# Fitting a nanobody to a polar face of a lipoprotein

How can a binder grip a surface whose side chains are mostly content in water? This site on a lipoprotein target is made of strands bearing small hydroxyl groups, amides and charges, with a few aromatic and aliphatic patches. Covering a polar group costs it its water, and the binder must offer something in return.

The target, possibly one domain of the protein, is: MKRLLLGLLLAASGTAHAGIPLLNATCPGNIEVHADKGGPVYINGKEATLKKFNDNYFEAKGGGVTVSLSINPDGSPDVSYTGKNKANGVCQIKD

The starting nanobody is: EVQLVESGGGVVQPGGSLRLSCVASRIISSLNDMAWYRQTPGNQRDWLATIFTNGQTFYADSVKGRFTVSRDNAKNTVYLQMNSLRPEDTALYYCRDKVDDYWGQGTLVTVSS

The predicted pose of the binder on its target:
């Protein structure tokens, strides 16, 4: 017997982004990125402003940087970031 | 205010190649981290590739091995070399300054027999 009725509650009410996996990533320049499954996305522990381009590409802004989150066909994420003063890099996904 | 102008779009047969250019005007300093996107009518915009100020590149899986992004900082220009073109590559192609969030107007690529 499943008790998921209310758990699925309308949490899907347009705020969750099904393509975003649970992830942690470390970027050059001491940038830490965390995403809850479906969002939100956090940059150095602070919730970022998320922009959806499509189900497989998102950008999160916060702390003076923009994090690019690309979801491959197999569901794996690729993460990079860009900022001012030549701050940039490809981020490494952590376990 | 930076302006980005794409060019090099056109009609090409499947299997063909095109080289897109993106020229930045009114640059106060050197080119920033730059990226290419594409969009078909009625659809959302797809990210294709990013090129960082140090020349490192990052590609969407759908174009790896077929597309190559490059930059010429002396000419304030970013390029997208597109090889082995397919009908599904038909789109309006945009370049973007990812740091200051400027977009070009787009250049149309049509891959058709």
């Amino acid at each position: 017997m499943k008790r998921l009725l209310l758990g699925l509650l309308l949490a899907a009410s347009g705020t969750a982004h099904a393509g975003i996996p649970l992830l942690n990533a470390t970027c050059p320049g001491n940038i830490e990125v965390h995403a809850d499954k479906g969002g939100p996305v956090y940059i150095n522990g602070k919730e970022a402003t998320l922009k959806k381009f499509n189900d497989n590409y998102f950008e999160a802004k916060g702390g003076g940087v923009t994090v690019s989150l690309s979801i491959n066909p197999d569901g794996s994420p690729d993460v990079s970031y860009t900022g001012k003063n030549k701050a940039n890099g490809v981020c490494q996904i952590k376990d | 205010e930076v302006q980005l102008v794409e060019s090099g779009g056109g009609v090409v047969q499947p299997g063909g190649s095109l080289r897109l250019s993106c020229v930045a005007s009114r640059i106060i300093s050197s080119l920033n981290d730059m990226a290419w996107y594409r969009q078909t009518p009625g659809n959302q915009r797809d990210w294709l590739a990013t090129i960082f100020t140090n020349g490192q590149t990052f590609y969407a899986d759908s174009v790896k091995g077929r597309f190559t992004v490059s930059r010429d900082n002396a000419k304030n220009t970013v390029y997208l070399q597109m090889n082995s073109l397919r009908p599904e590559d038909t789109a309006l192609y945009y370049c973007r300054d990812k740091v200051d969030d400027y977009w070009g107007q787009g250049t149309l690529v049509t891959v058709s027999s």

Numbering runs sequentially along each chain and follows no antibody scheme. All structures and binding effects here, however believable, come from computation and not from experiment. Each design mutates the binder and is compared with the parent, the best design so far.

## 1. Positions 52 and 53

What happens with F to N at position 52 and T to Y at position 53, both in CDR2?

The pair is predicted to weaken binding. In the parent, binder F52 packs against target N88 and binder T53 hydrogen-bonds to it, whereas the new design has no reliable pose. Removing one ring and crowding its neighbor with another may spoil the fit around that amide.

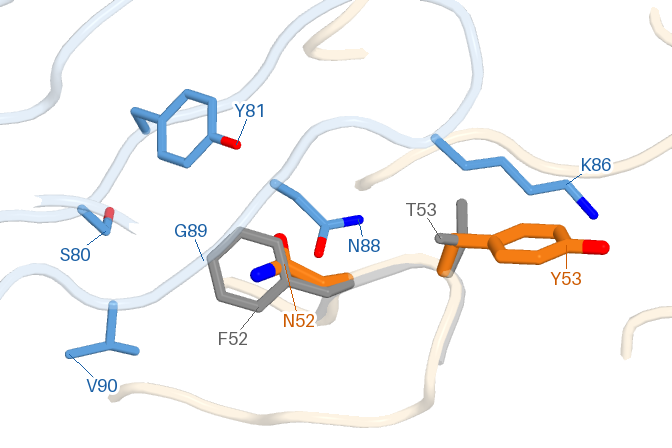
F to N at position 52 and T to Y at position 53 near target N88, with old side chains gray, new ones orange and target residues blue. Each close-up shows one of several predicted models, with close polar atoms joined by dashes; the text counts only contacts that most of the models share.

## 2. Positions 30 and 96

How does the binder take S to W at position 30 in CDR1 with R to I at position 96 in CDR3?

The predicted effect is strongly negative. Binder S30 only grazes target K86, but binder R96 forms a salt bridge with target E59, which isoleucine cannot do. No convincing pose emerges, and the bulky tryptophan may share the blame.

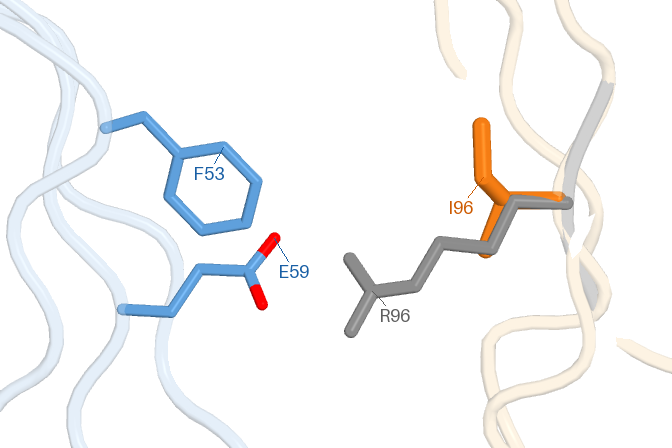
R to I at position 96, with target F53 and E59.

## 3. Positions 53 and 58

What follows from T to S at position 53 and F to A at position 58, both in CDR2?

This design is predicted to strengthen binding and becomes the parent. Binder F58 had packed against target D78, V79, S80 and V90, while A58 just brushes S70, N72 and D78. Binder S53 lacks the threonine's hydrogen bond to target N88.

The pose shifts, however. Binder D33 loses bonds to target T82 and N88, while in the framework Q44 bonds to the backbone of target K52 and W47 gains contacts with target N54 and N56. Smaller side chains may let the whole nanobody settle differently.

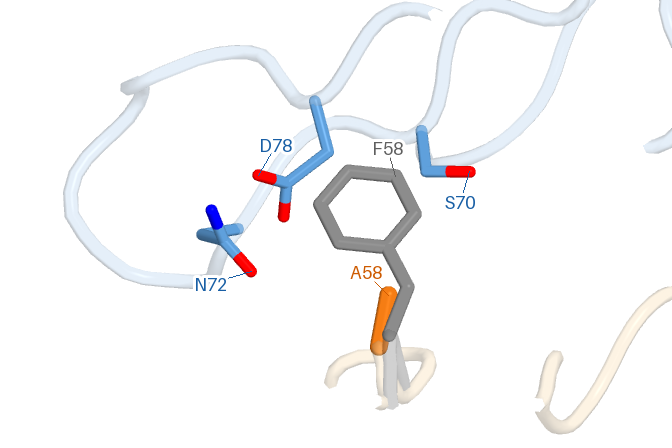
F to A at position 58, with target S70, N72 and D78.

## 4. Positions 52 and 101

What comes of F to N at position 52 with D to Y at position 101 in CDR3?

Predicted binding weakens sharply, with no dependable pose. Binder F52 now lies against target D78 and S80, and asparagine offers much less surface to cover them. Binder D101 has no steady target contact, so its part is unclear.

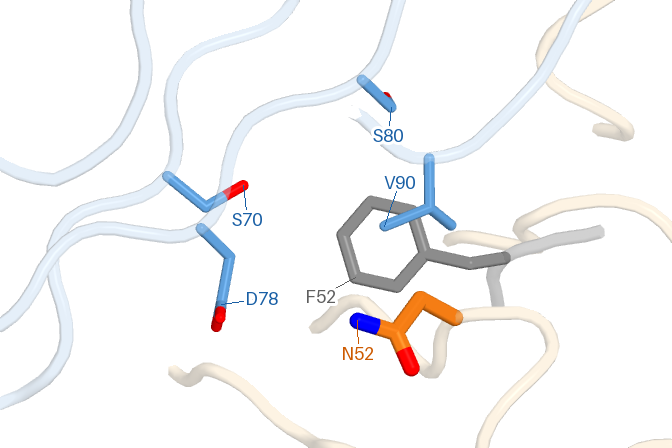
F to N at position 52, with target S70, D78, S80 and V90.

## 5. Positions 100 and 101

Two neighboring CDR3 acids are neutralized by D to N at position 100 and D to S at position 101. What is the result?

The predicted effect is negative and large, and the pose becomes uncertain. Asparagine cannot keep the salt bridge from binder D100 to target K86. That loss may matter in this pose, but so may a change in the loop's shape.

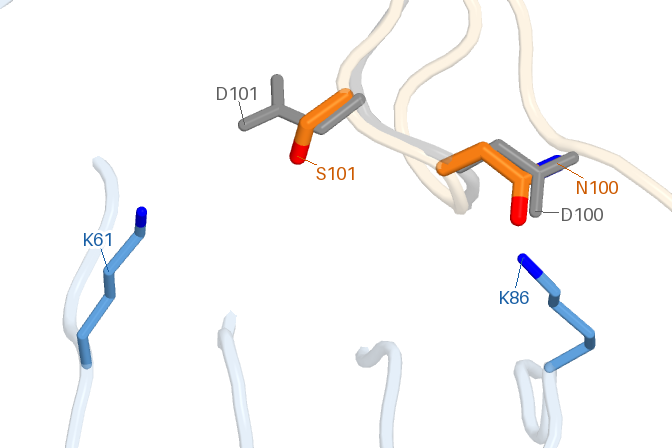
D to N at position 100 and D to S at position 101, with target K61 and K86.

## 6. Positions 52, 98 and 99

How do F to L at position 52 and, in CDR3, K to V at position 98 and V to L at position 99 fare together?

They are predicted to weaken binding. Binder L52 only skims the patch the ring covered. Binder K98 had hydrogen-bonded to target Y57 and S68, whereas V98 rests against target E59, an acid it cannot pair with. Binder L99 packs on target T82 and G83, where valine met K86 and N88. The shifted pose gains some CDR1 bonds but loses framework contacts, apparently a poor exchange.

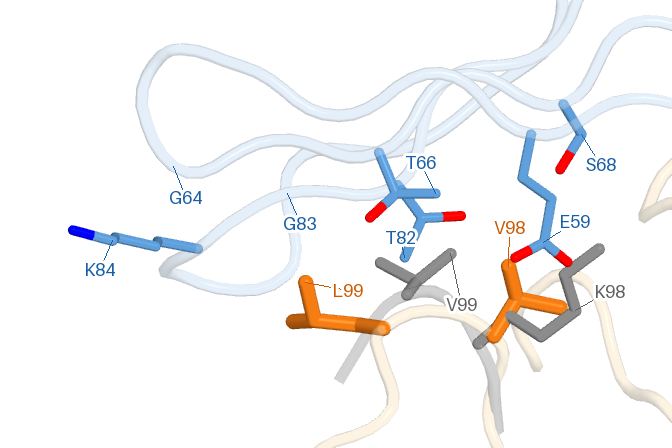
K to V at position 98 and V to L at position 99, with target E59, S68, T82 and G83.

## 7. Positions 54 and 101

What is the effect of N to R at position 54 in CDR2 with D to P at position 101?

The mutations are predicted to weaken binding greatly, leaving no trustworthy pose. Binder N54 hardly reaches target V90 and binder D101 has no lasting contact, so the contacts explain little. Arginine may suit a spot beside valine poorly, or proline may distort CDR3.

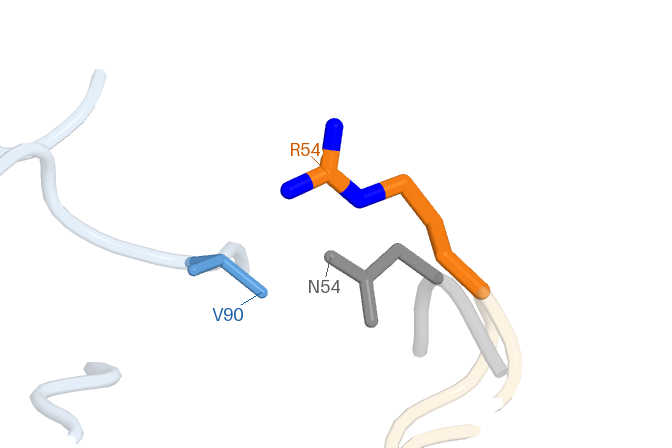
N to R at position 54, with target V90.

## 8. Positions 96 and 98

What do R to G at position 96 and K to R at position 98 do to CDR3?

Their predicted effect is heavily negative, and no clear pose remains. Glycine removes binder R96's salt bridge to target E59 and loosens the backbone. Arginine keeps binder K98's charge, but its broader tip may not reproduce the bonds to target Y57 and S68.

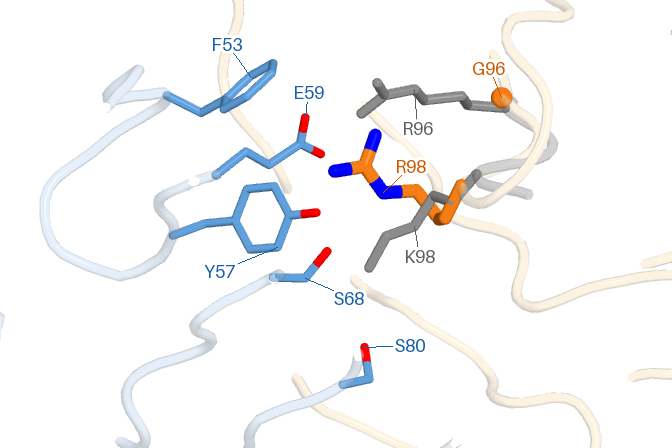
R to G at position 96 and K to R at position 98, with target Y57, E59 and S68.

## 9. Positions 52 and 54

What about F to N at position 52 with N to Q at position 54?

Binding is predicted to be much weaker, again without a reliable pose. The mutation at binder position 54, on the fringe of target V90, is chemically mild. Suspicion therefore falls on the ring lost from target D78 and S80, though neither mutation is tested alone.

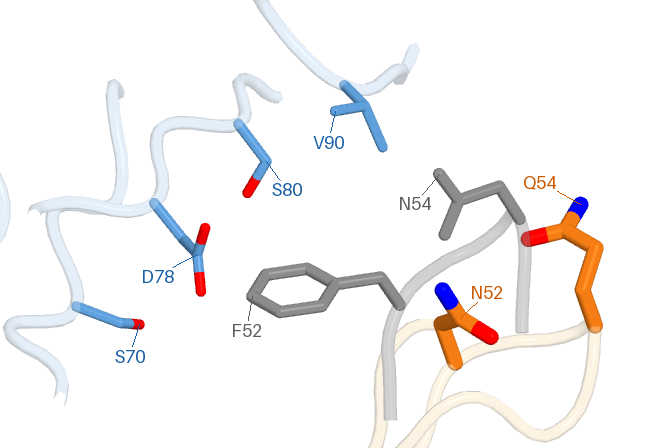
F to N at position 52, with target D78, S80 and V90.

## 10. Positions 53, 58 and 98

Where do S to T at position 53, A to F at position 58 and K to V at position 98 lead?

The predicted effect is steeply negative. The first two mutations restore starting residues at lightly touching positions, so this is the starting nanobody with only K98 replaced. The start has a defined pose and this design does not, suggesting that the lysine's amine, which bonds to target S68 in both start and parent, helps anchor the binder.

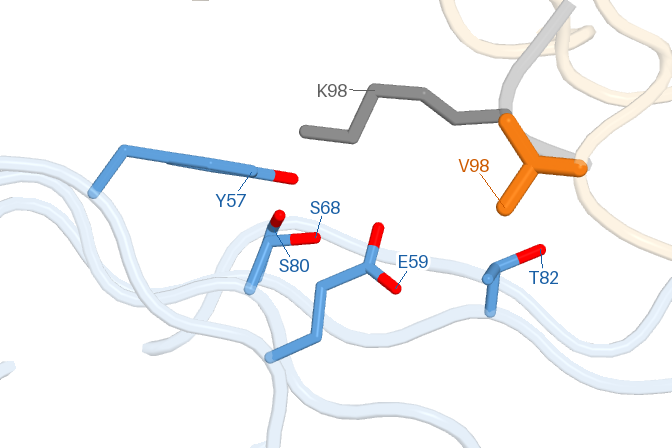
K to V at position 98, with target Y57, E59 and S68.

## 11. Positions 52 and 100

How does F to V at position 52 combine with D to Q at position 100?

The combination is predicted to weaken binding severely, and its pose is unresolved. Valine is hydrophobic but probably too short to replace binder F52 over target D78 and S80. Glutamine also forfeits the salt bridge to target K86, so the causes cannot be separated.

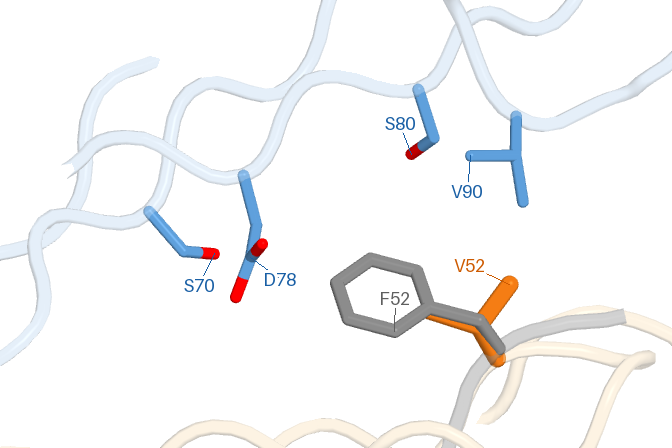
F to V at position 52, with target S70, D78 and S80.

## 12. Positions 33, 52 and 96

What results from D to P at position 33 in CDR1, F to Y at position 52 and R to G at position 96?

The predicted effect is very negative, with no settled pose. Proline removes binder D33's hydrogen bond to target S80, and glycine removes the bridge to target E59. Tyrosine keeps the ring, but in this company it cannot be judged fairly.

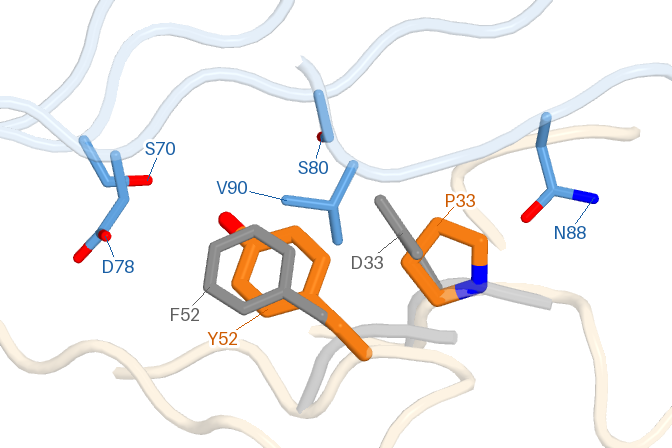
D to P at position 33 and F to Y at position 52, with target D78, S80 and N88.

## 13. Positions 33 and 99

What happens with D to A at position 33 and V to L at position 99?

Predicted binding weakens greatly, and the binder finds no convincing placement. Alanine cannot accept a hydrogen bond from target S80 through its side chain as binder D33 can. Leucine may also be too long for binder V99's place against target K86 and N88.

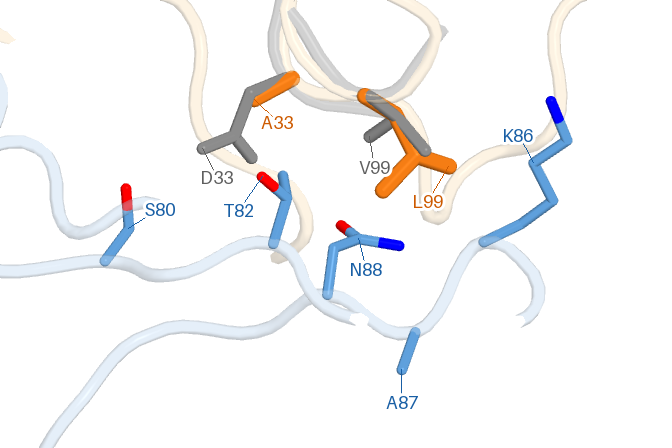
D to A at position 33 and V to L at position 99, with target S80, K86 and N88.

## 14. Positions 56 and 99

How does the binder respond to Q to K at position 56 in CDR2 and V to P at position 99?

The predicted effect is positive, and both mutations pass into the new parent. Binder Q56 had no steady contact, but K56 packs against target D78 and forms a salt bridge with it. Binder P99 keeps the packing on target N88, though not K86, and the backbone of binder L31 gains a bond to N88. Charge pairing and a stiffer CDR3 could both contribute.

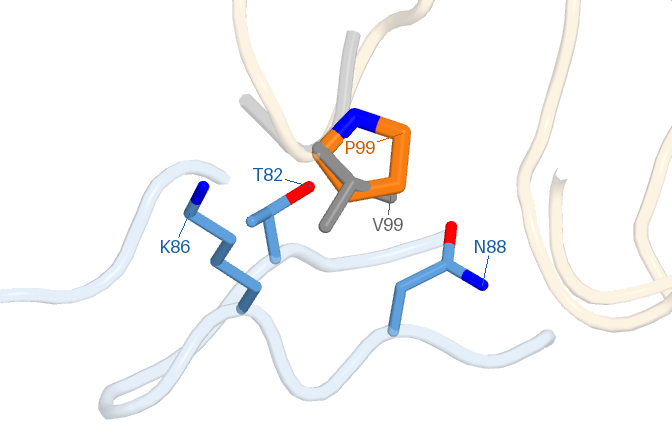
V to P at position 99, with target T82, K86 and N88.

## 15. Positions 33 and 98

What follows from D to R at position 33 and K to V at position 98?

This design is predicted to weaken binding. Binder R33 bonds to target T82 and the backbone of Y81, replacing bonds to S80 and N88. Binder V98 only grazes target Y57 and S68, to which lysine bonded. Binder L31 also loses its bond to target N88, and binder F52 leaves target D78 and S80. The arginine's new bonds apparently do not cover these losses.

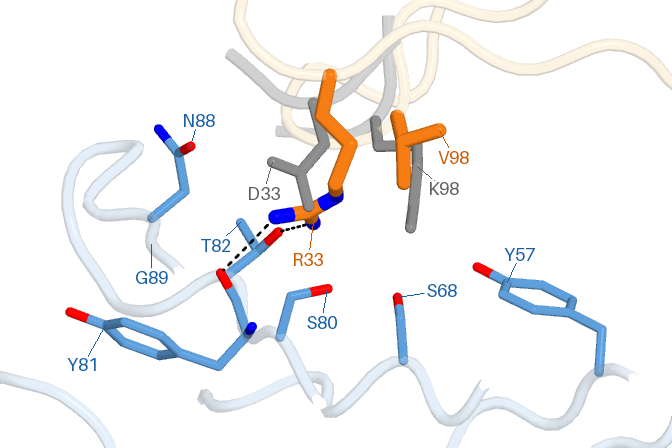
D to R at position 33 and K to V at position 98, with target Y57, S68, Y81 and T82.

## 16. Positions 53, 100 and 102

What comes of S to T at position 53 with D to K at position 100 and Y to A at position 102 in CDR3?

The three are predicted to strengthen binding, making this the parent. Binder T53 touches the target lightly, as serine did, and position 102 has no steady contact before or after. Binder K100 still packs on target K86 but loses the salt bridge, so that bridge is dispensable here.

These local contacts do not explain the gain. The pose shifts, bringing binder N32 and D33 against target N88 while the L31 bond and some framework contacts go. No single mutation can be credited.

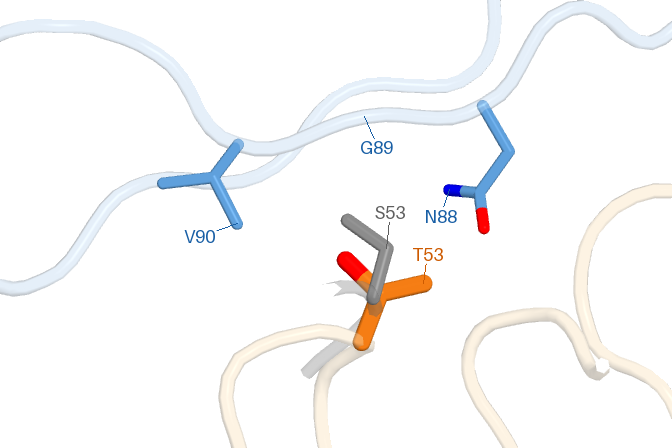
S to T at position 53, with target N88, G89 and V90.

## 17. Positions 52, 58 and 59

How does CDR2 take F to N at position 52, A to L at position 58 and Y to H at position 59?

The predicted effect is strongly negative, with no credible pose. Binder F52 now spans target Y57, S68, S70, D78 and S80, too broad a patch for asparagine. Leucine may crowd target Y57, where binder A58 packs. Binder Y59 bonds to target N54 through its backbone, which histidine could in principle also do.

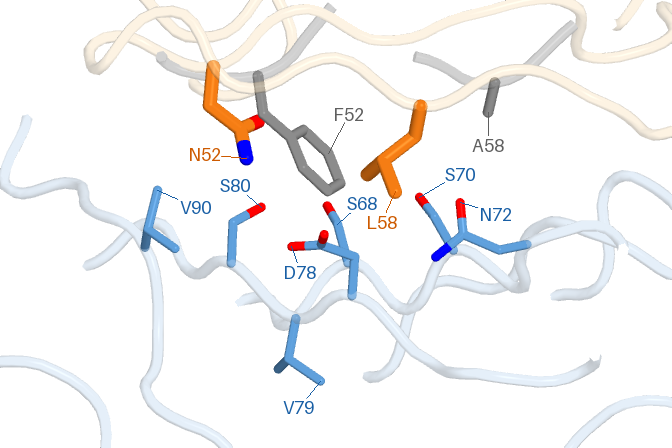
F to N at position 52 and A to L at position 58, with target S68, S70, D78 and S80.

## 18. Positions 56 and 99

What is the effect of K to G at position 56 and P to R at position 99?

They are predicted to weaken binding substantially, and the pose is no longer defined. Glycine gives up binder K56's packing on target D78. Arginine replaces compact binder P99, nestled against target T82, K86 and N88, with a long, flexible cation. Both mutations may also loosen their loops.

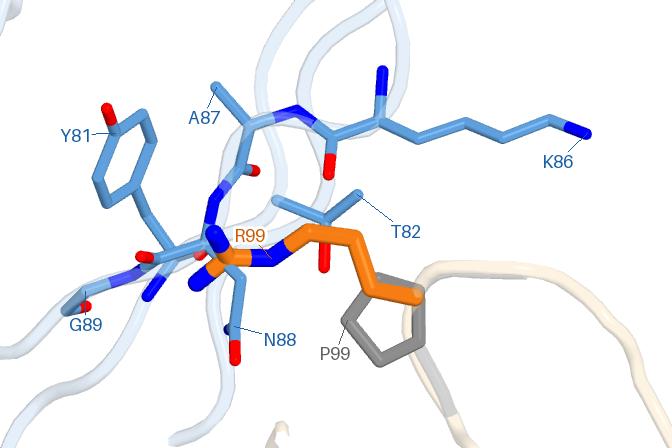
P to R at position 99, with target T82, K86 and N88.

## What this target wants

Design 16 is the best overall, with a confidently modelled interface and much stronger predicted binding than the start. It carries K56, A58, P99, K100 and A102, with position 53 back at threonine.

Its sequence is: EVQLVESGGGVVQPGGSLRLSCVASRIISSLNDMAWYRQTPGNQRDWLATIFTNGKTAYADSVKGRFTVSRDNAKNTVYLQMNSLRPEDTALYYCRDKPKDAWGQGTLVTVSS

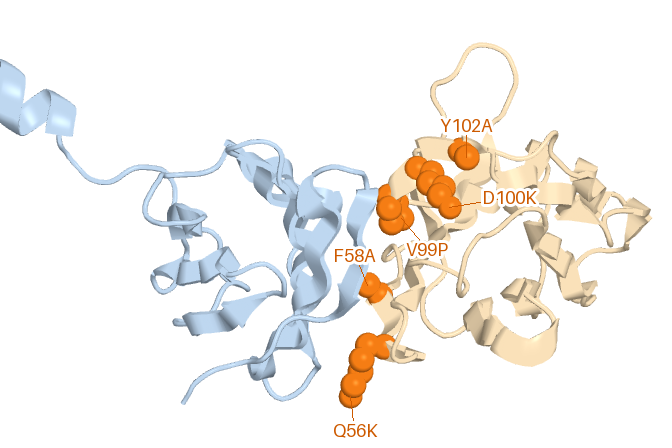
The final complex, with the target pale blue, the binder pale orange and side chains that differ from the start as orange spheres.

Because the mutations come in groups, most preferences are inferences. The predictions favor phenylalanine at binder position 52, lying across the target's small polar side chains. Around it, binder W47, T50 and a small A58 meet target Y57, and a lysine at binder position 56 reaches target D78.

They also favor well-placed polar partners: binder D33 for target S80 and N88, and binder K98 for target E59 and S68. At binder position 99 they favor a compact residue such as proline against target T82, K86 and N88.

The changes to avoid are shrinking F52, putting valine at 98, lengthening 99 and replacing D33. Binder R96 and D101 are also worth keeping: neither is among the final contacts, yet every design that alters either has much weaker predicted binding.